How does a small protein hold a surface that mixes charged side chains with exposed hydrophobic ones? The site considered here, on a MerR family transcriptional regulator from Pseudomonadota, sets arginines and aspartates among tyrosines and leucines, mostly on helices. A binder has to cover the nonpolar parts while compensating the polar groups for the water they lose.

The target sequence is: MFSIGELSKSSGVKVPTIRYYEQIGLLEPTDRSQGNQRRYEAEGLKRLTFIKHARDLGFSLDGIRSLLQLSQQEGKACRKATAIVQEHLTDVQKRIQKLQRLESELDRMLDCHENCKAQCSVLESLSDHSHCLSEH

The starting design, a 92-residue minibinder, is: QSPQFQRALRLIQEAPKRPNGLQGAREAIAAVRAYLEDRIREKGVVGPRARRILQQLAETGERMLRGAQDQGDPEYAMWNAGIEIYMAMDQL

Structure prediction before any mutation:
């Protein structure tokens, strides 16, 4: 049995974050000691570690709930869990593409700066997007 | 927990899912501020502690507002800021 403080030390998750997970239903204490103090079993540590790992991978709160619910089910859980991870991977791939487009825009602005006569053309490019545009 | 606390918590959780995440964040921050101001009064919290609590909300709220405008993953950024807002709320 773990106190919330022991759970925090074992998982590396801060106590207020553990309380937040309890408030939103991601984590529940297994039992309460005399005086209604929160107590957790090894299963609670496993659940918290899973939540932490899924958060580190960028899963949304709803994604984490779905994966936790599937871990409690028998049968087709693996197939449904794979679908959730695939959907998340697709979302991550879309975000990478958006950031790559942003990277390209910033690179273009720096190239415009090198090829322009304007002082500090980076700042002017942010102010006037037509500055240093080449004809196509 | 009080109805005001539960409303504030619900708004924190729902804001990242709103079509207008910026408005959702503003509503959540306002609800948390109202809750904290009432709790400060109820508990007789005065002086620098009351100011620090409300300043923490202001700082974490600003991160949620910025998260709503995140170019990569606004829902995730707002969700992370929501944990910090909860920390401010849970002090009292």
């Amino acid at each position: 049995m773990f106190s919330i403080g022991e759970l925090s030390k074992s998982s590396g998750v801060k106590v207020p974050t553990i309380r937040y997970y309890e408030q939103i239903g991601l984590l529940e204490p297994t039992d309460r000691s005399q005086g209604n103090q929160r107590r957790y079993e090894a299963e609670g540590l496993k659940r918290l570690t899973f939540i932490k790992h899924a958060r580190d991978l960028g899963f949304s709160l709803d994604g984490i709930r779905s994966l936790l619910q599937l871990s409690q089910q028998e049968g087709k859980a693996c197939r449904k869990a794979t679908a959730i991870v695939q959907e998340h991977l697709t979302d991550v791939q879309k975000r990478i593409q958006k950031l790559q487009r942003l990277e390209s825009e910033l690179d273009r602005m720096l190239d415009c700066h090198e090829n322009c006569k304007a002082q500090c053309s980076v700042l002017e490019s942010l102010s006037d997007h037509s500055h240093c545009l080449s004809e196509h | 927990q009080s109805p005001q606390f539960q409303r504030a918590l619900r708004l924190i959780q729902e804001a990242p899912k709103r079509p207008n995440g910026l408005q959702g964040a503003r509503e959540a921050i306002a609800a948390v501020r109202a809750y904290l101001e009432d709790r400060i009064r109820e508990k007789g919290v005065v002086g620098p502690r009351a100011r620090r609590i409300l300043q923490q909300l202001a700082e974490t709220g600003e991160r949620m507002l910025r998260g709503a405008q995140d170019q990569g993953d606004p829902e995730y950024a707002m969700w992370n800021a929501g944990i910090e807002i909860y920390m401010a709320m849970d002090q009292l």

All structures and binding effects described here are computed rather than measured, and may be mistaken. Each candidate carries substitutions in the binder and is compared with the reference, the best design so far, which is initially the starting design.

What does F5T+G72D do, changing both helix 1 and a loop? The candidate is predicted to bind worse. In the reference, binder F5 grazes target Q23, and binder G72 lies at the edge of target R95 and L99. The candidate cannot be placed reliably on the target, so its contacts are unknown. Losing an aromatic ring or bringing a charge near a leucine could each be costly, but the two effects cannot be separated.

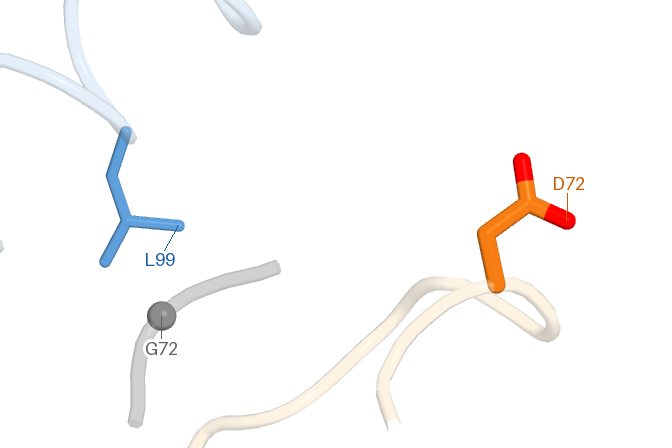
G72D is laid onto the earlier design's pose near target L99, with the old side chain gray, the new one orange and the target blue. Dashes in these pictures mark polar contacts in a single prediction; some don't hold up in repeat predictions, and the text doesn't count them.

How does the loop fare with Q71L+G72V? Predicted binding is improved, and this candidate becomes the reference. Binder Q71 only brushes target K98, whereas L71 makes a backbone hydrogen bond to it. Binder V72 settles against target L99, offering a nonpolar side chain where glycine has none. Either substitution, or both, could account for the gain.

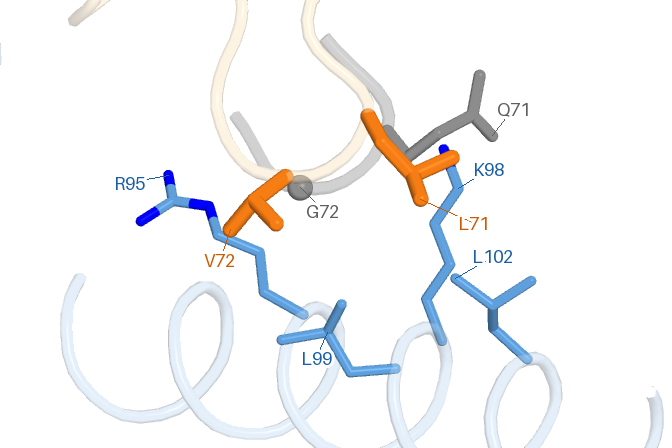
Q71L+G72V is shown with target R95, K98, L99 and L102.

What follows from L71P in that loop? Predicted binding is essentially unchanged, and the reference keeps L71. Proline gives up the backbone hydrogen bond to target K98 and retains only a glancing contact, which suggests that this bond contributes little.

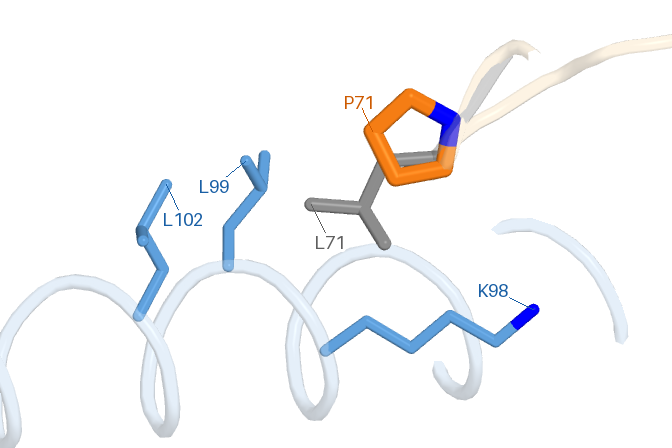
L71P is shown beside target K98, L99 and L102.

What about L71K+G82N, in the loop and helix 4? This candidate is predicted to bind far worse, and its position on the target is uncertain. Lysine would put a positive charge near target K98, the hydrogen-bond partner of binder L71. Binder G82 has no consistent target contact, so a larger residue there might instead disturb the binder's own fold. Neither explanation is tested alone.

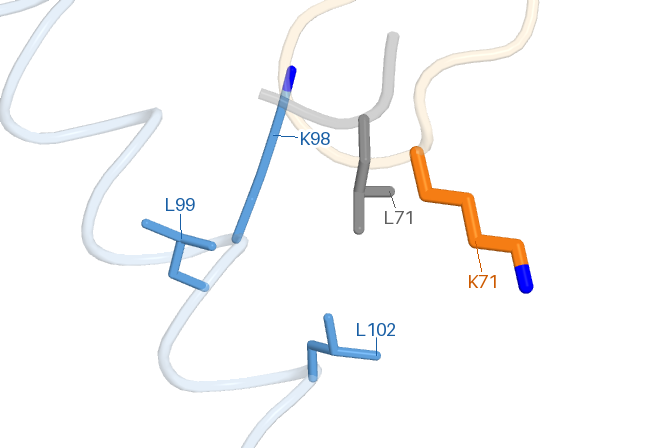
The L71K substitution appears with target K98, L99 and L102.

How does helix 4 respond to N80Y? Predicted binding is greatly reduced. The compact amide of binder N80 forms a hydrogen bond with target R55. No dependable arrangement emerges for the tyrosine candidate, but a plausible inference is that its long, rigid side chain cannot reproduce that geometry.

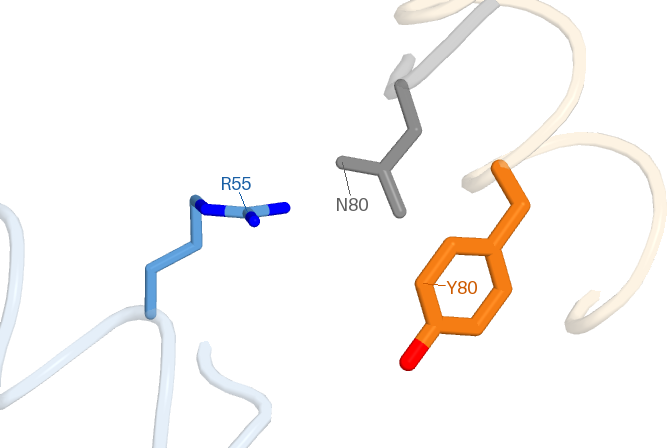
N80Y is shown next to target R55.

Does exchanging one aromatic for another, Y76W in helix 4, matter? Predicted binding stays about the same, so Y76 is retained. The tyrosine lies against target R55 and G58 and hydrogen-bonds to the backbone of R55. Tryptophan keeps the packing without the bond. Covering this patch may be the main job here, or the larger ring may offset the loss.

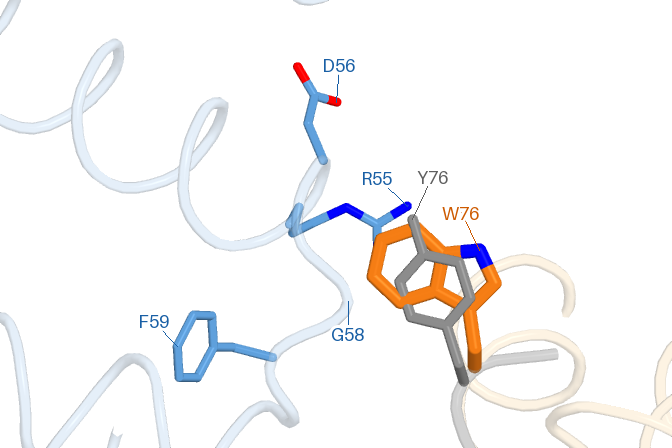
Y76W is shown among target R55, D56, G58 and F59.

What is the effect of L9H+D90S, in helices 1 and 4? The pair is predicted to bind much worse. In the reference, binder L9 rests on target Y20 and Q23, while binder D90 forms a salt bridge with target R19. Histidine is more polar than leucine, and serine has no charge, so both interactions could suffer. With two substitutions and no trustworthy model of the complex, the loss cannot be assigned to either.

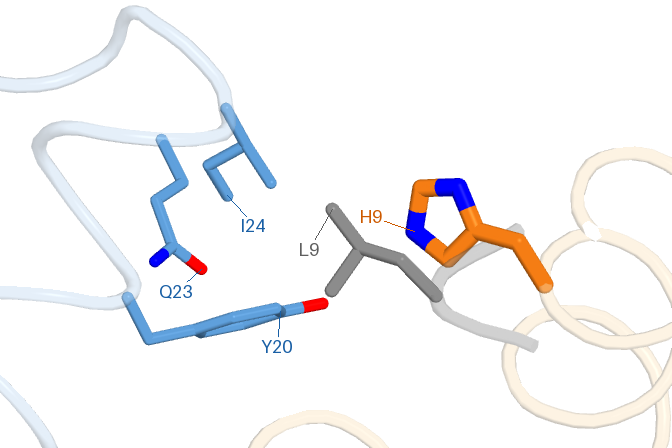
The L9H substitution appears with target Y20, Q23 and I24.

What happens when M87A shortens a side chain on helix 4? The candidate is predicted to bind better and is carried forward as the reference. Both methionine and alanine sit against target P16, so the contacts alone do not explain the gain. Alanine favors helices and has no flexible chain to immobilize, which may suit a close approach to the proline ring.

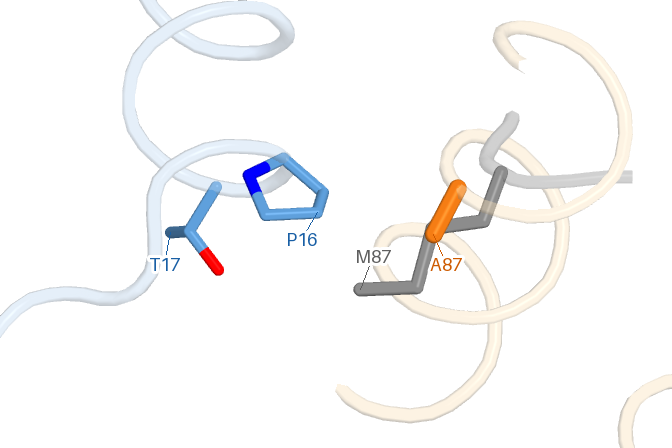
M87A is shown beside target P16 and T17.

How does L9D, in helix 1, compare? Predicted binding is sharply reduced, and the candidate has no well-defined placement. Leucine supplies a nonpolar surface to target Y20 and Q23. Aspartate is shorter, charged and less favorable in a helix, so it probably loses that packing and is costly to remove from water.

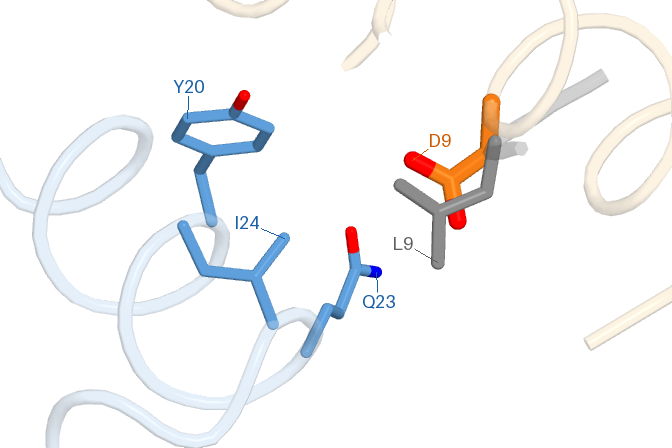
L9D is shown with target Y20, Q23 and I24.

What does N80W do on helix 4? It is predicted to bind far worse. Tryptophan leans against target R55 but loses the hydrogen bond that asparagine makes. Other contacts disappear too: binder I12 with target Y20, binder W79 with target I64, and the backbone bond from binder L71 to target K98. Together with N80Y, this suggests that a bulky ring here upsets the fit of the wider interface.

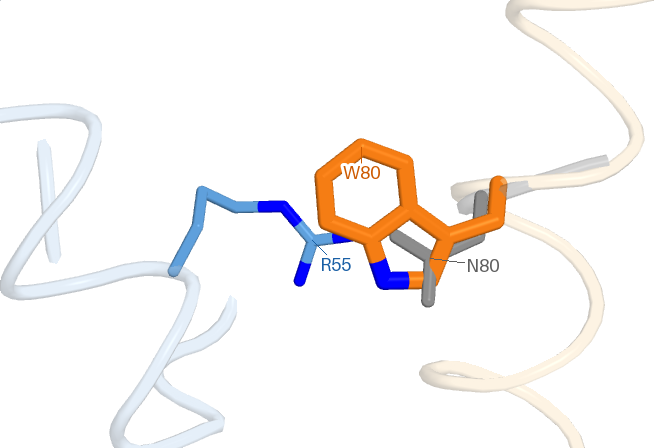
N80W is shown next to target R55.

What does L71P do now that the reference contains A87? Predicted binding is again about unchanged, and L71 stays. The backbone bond to target K98 dwindles to a light touch. Elsewhere, binder W79 leaves target R55 and gains contact with target Y20 and I24, while binder I83 picks up R55. These shifts bring no evident net benefit.

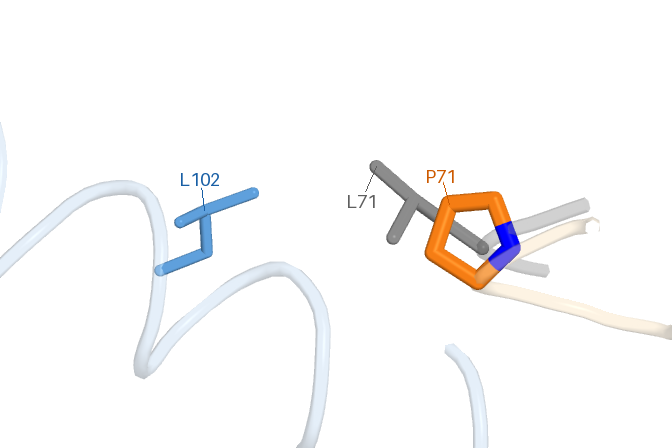
L71P is shown near target L102.

Where does L9Y leave the design? Predicted binding is greatly reduced. An aromatic ring might seem a natural partner for target Y20, which binder L9 contacts along with Q23, yet the candidate cannot be positioned with confidence. Tyrosine is larger and flatter than leucine and carries a hydroxyl, so this helix 1 position may select for shape as well as nonpolar character.

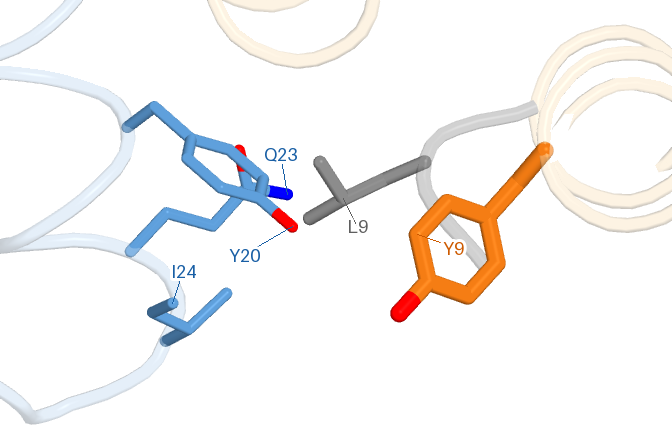
L9Y is shown with target Y20, Q23 and I24.

What comes of E75W, on helix 4? The candidate is predicted to bind much worse. Binder E75 only skims target S60, whereas tryptophan presses against F59 and S60, and binder Q13 gains contact with target L61. However, the binder's loop loses the bond from L71 to target K98 and the packing of V72 and D73 against target R95. The added local contact appears to come at the loop's expense.

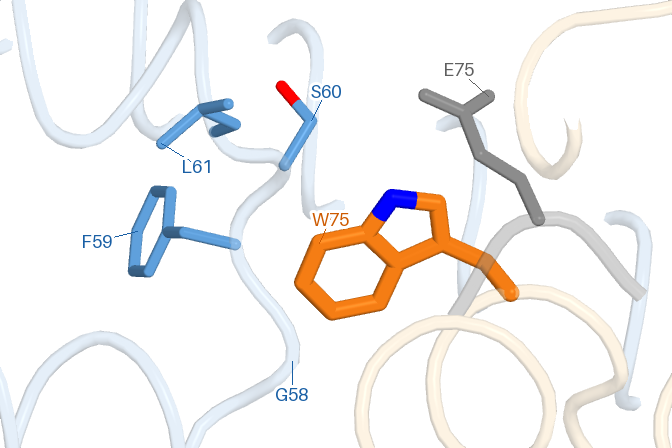
E75W is shown among target G58, F59, S60 and L61.

And E75F, at the same position? Predicted binding is again greatly reduced, this time without a reliable bound arrangement. The faint contact between binder E75 and target S60 hardly explains so large a loss. Both aromatic substitutions add bulk and remove a negative charge, and either change could be responsible.

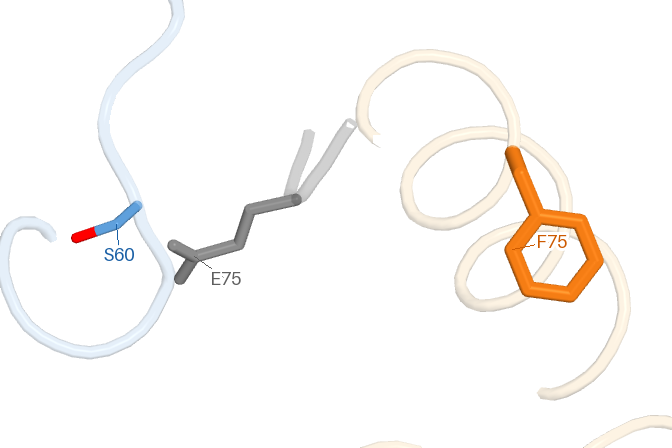
E75F is laid onto the earlier design's pose beside target S60.

What results when W79E trades a ring for an acid on helix 4? Predicted binding is improved, making this the new reference. Tryptophan lies against target R55, L61 and I64. Glutamate gives up I64 but forms a salt bridge with R55, contacts target S60 and L61, and accepts a hydrogen bond from the L61 backbone. The carboxylate seems to suit this spot because it satisfies both a positive charge and a backbone amide.

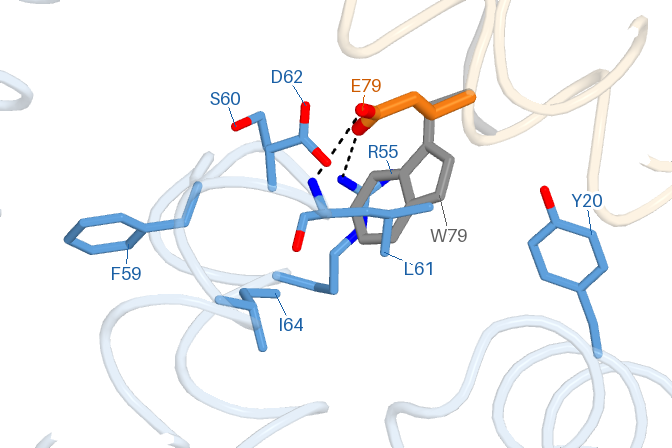
W79E is shown with target residues including R55, S60, L61 and I64.

How much does D73N, which neutralizes a loop residue, change matters? Predicted binding is about the same, and D73 remains. Asparagine still rests against target R95 but cannot form the salt bridge that aspartate does. That charge pair apparently adds little net benefit, perhaps because water competes for both partners.

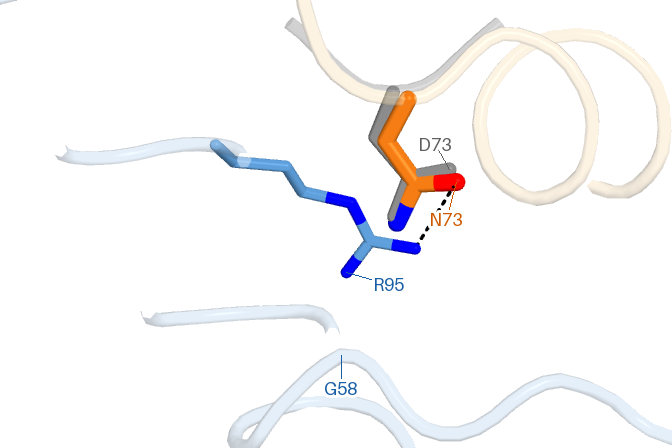
D73N is shown beside target G58 and R95.

What if D73R reverses the charge instead? The candidate is predicted to bind worse. Arginine keeps contact with target R95, but the salt bridge gives way to positive charges in close proximity. Since neutral asparagine is tolerated, repulsion, possibly aided by extra bulk, is a likelier cause than the missing bridge.

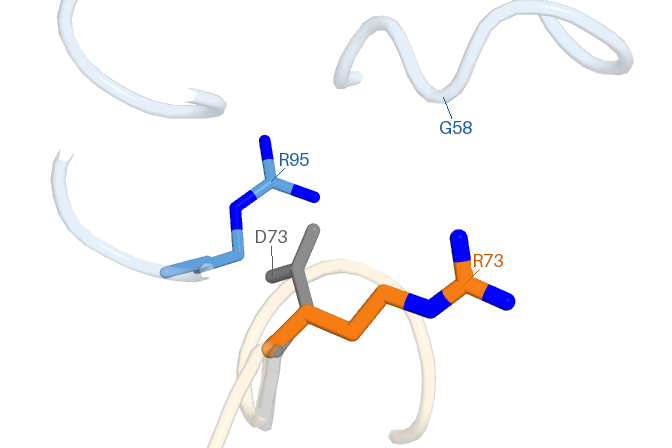
D73R is shown beside target G58 and R95.

How does Y86F+D90E, on helix 4, perform? Predicted binding is effectively unchanged, and the reference stands. Phenylalanine meets target R19, Y20 and Q23 as tyrosine does, and glutamate preserves both the packing and the salt bridge with R19. Binder F5 loses its contact with target Q23. The pair is probably tolerated because it conserves the ring and the charge.

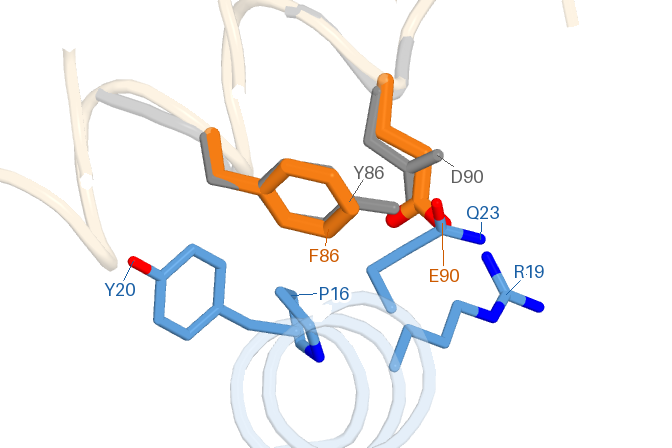
Y86F+D90E is shown with target P16, R19, Y20 and Q23.

The best design of the series therefore carries Q71L+G72V+W79E+M87A. It is predicted to bind far better than the starting design, and its interface is modelled with confidence.

Its sequence is: QSPQFQRALRLIQEAPKRPNGLQGAREAIAAVRAYLEDRIREKGVVGPRARRILQQLAETGERMLRGAQDLVDPEYAMENAGIEIYAAMDQL

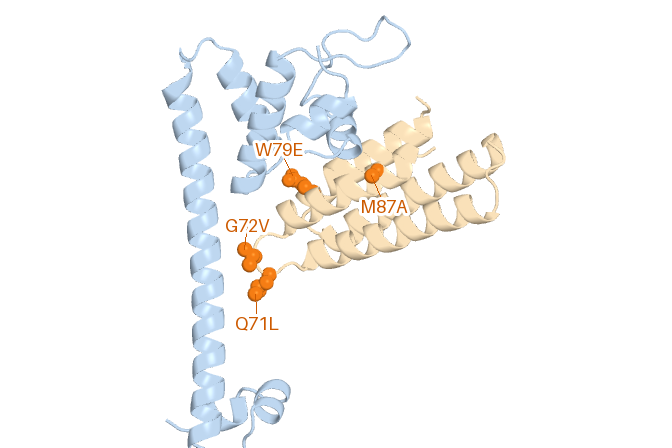
The whole final complex shows the target in pale blue and the binder in pale orange, with side chains that differ from the start as orange spheres.

For this target, the predictions favor a binder whose helix 4 meets target R55 with well-matched polar groups: an acid at position 79 that also reaches the backbone of target L61, and a compact hydrogen-bonding residue at 80, with an aromatic ring at 76 alongside. Farther along that helix, alanine is preferred to methionine at 87, against target P16. The best design also keeps a ring at 86, an acid at 90 facing target R19, and I83 against target T17 and Y20, although their individual contributions are not isolated.

On helix 1, the predictions favor leucine at 9 against target Y20 and Q23, while the salt bridge from binder K17 to target D62 is retained but untested. In the loop, they favor L71 and V72 together, with the valine against target L99 and some freedom at 71, plus an acidic or neutral residue at 73. They argue against aspartate or tyrosine at 9, bulky aromatics at 75 or 80, and a positive charge at 73 facing target R95.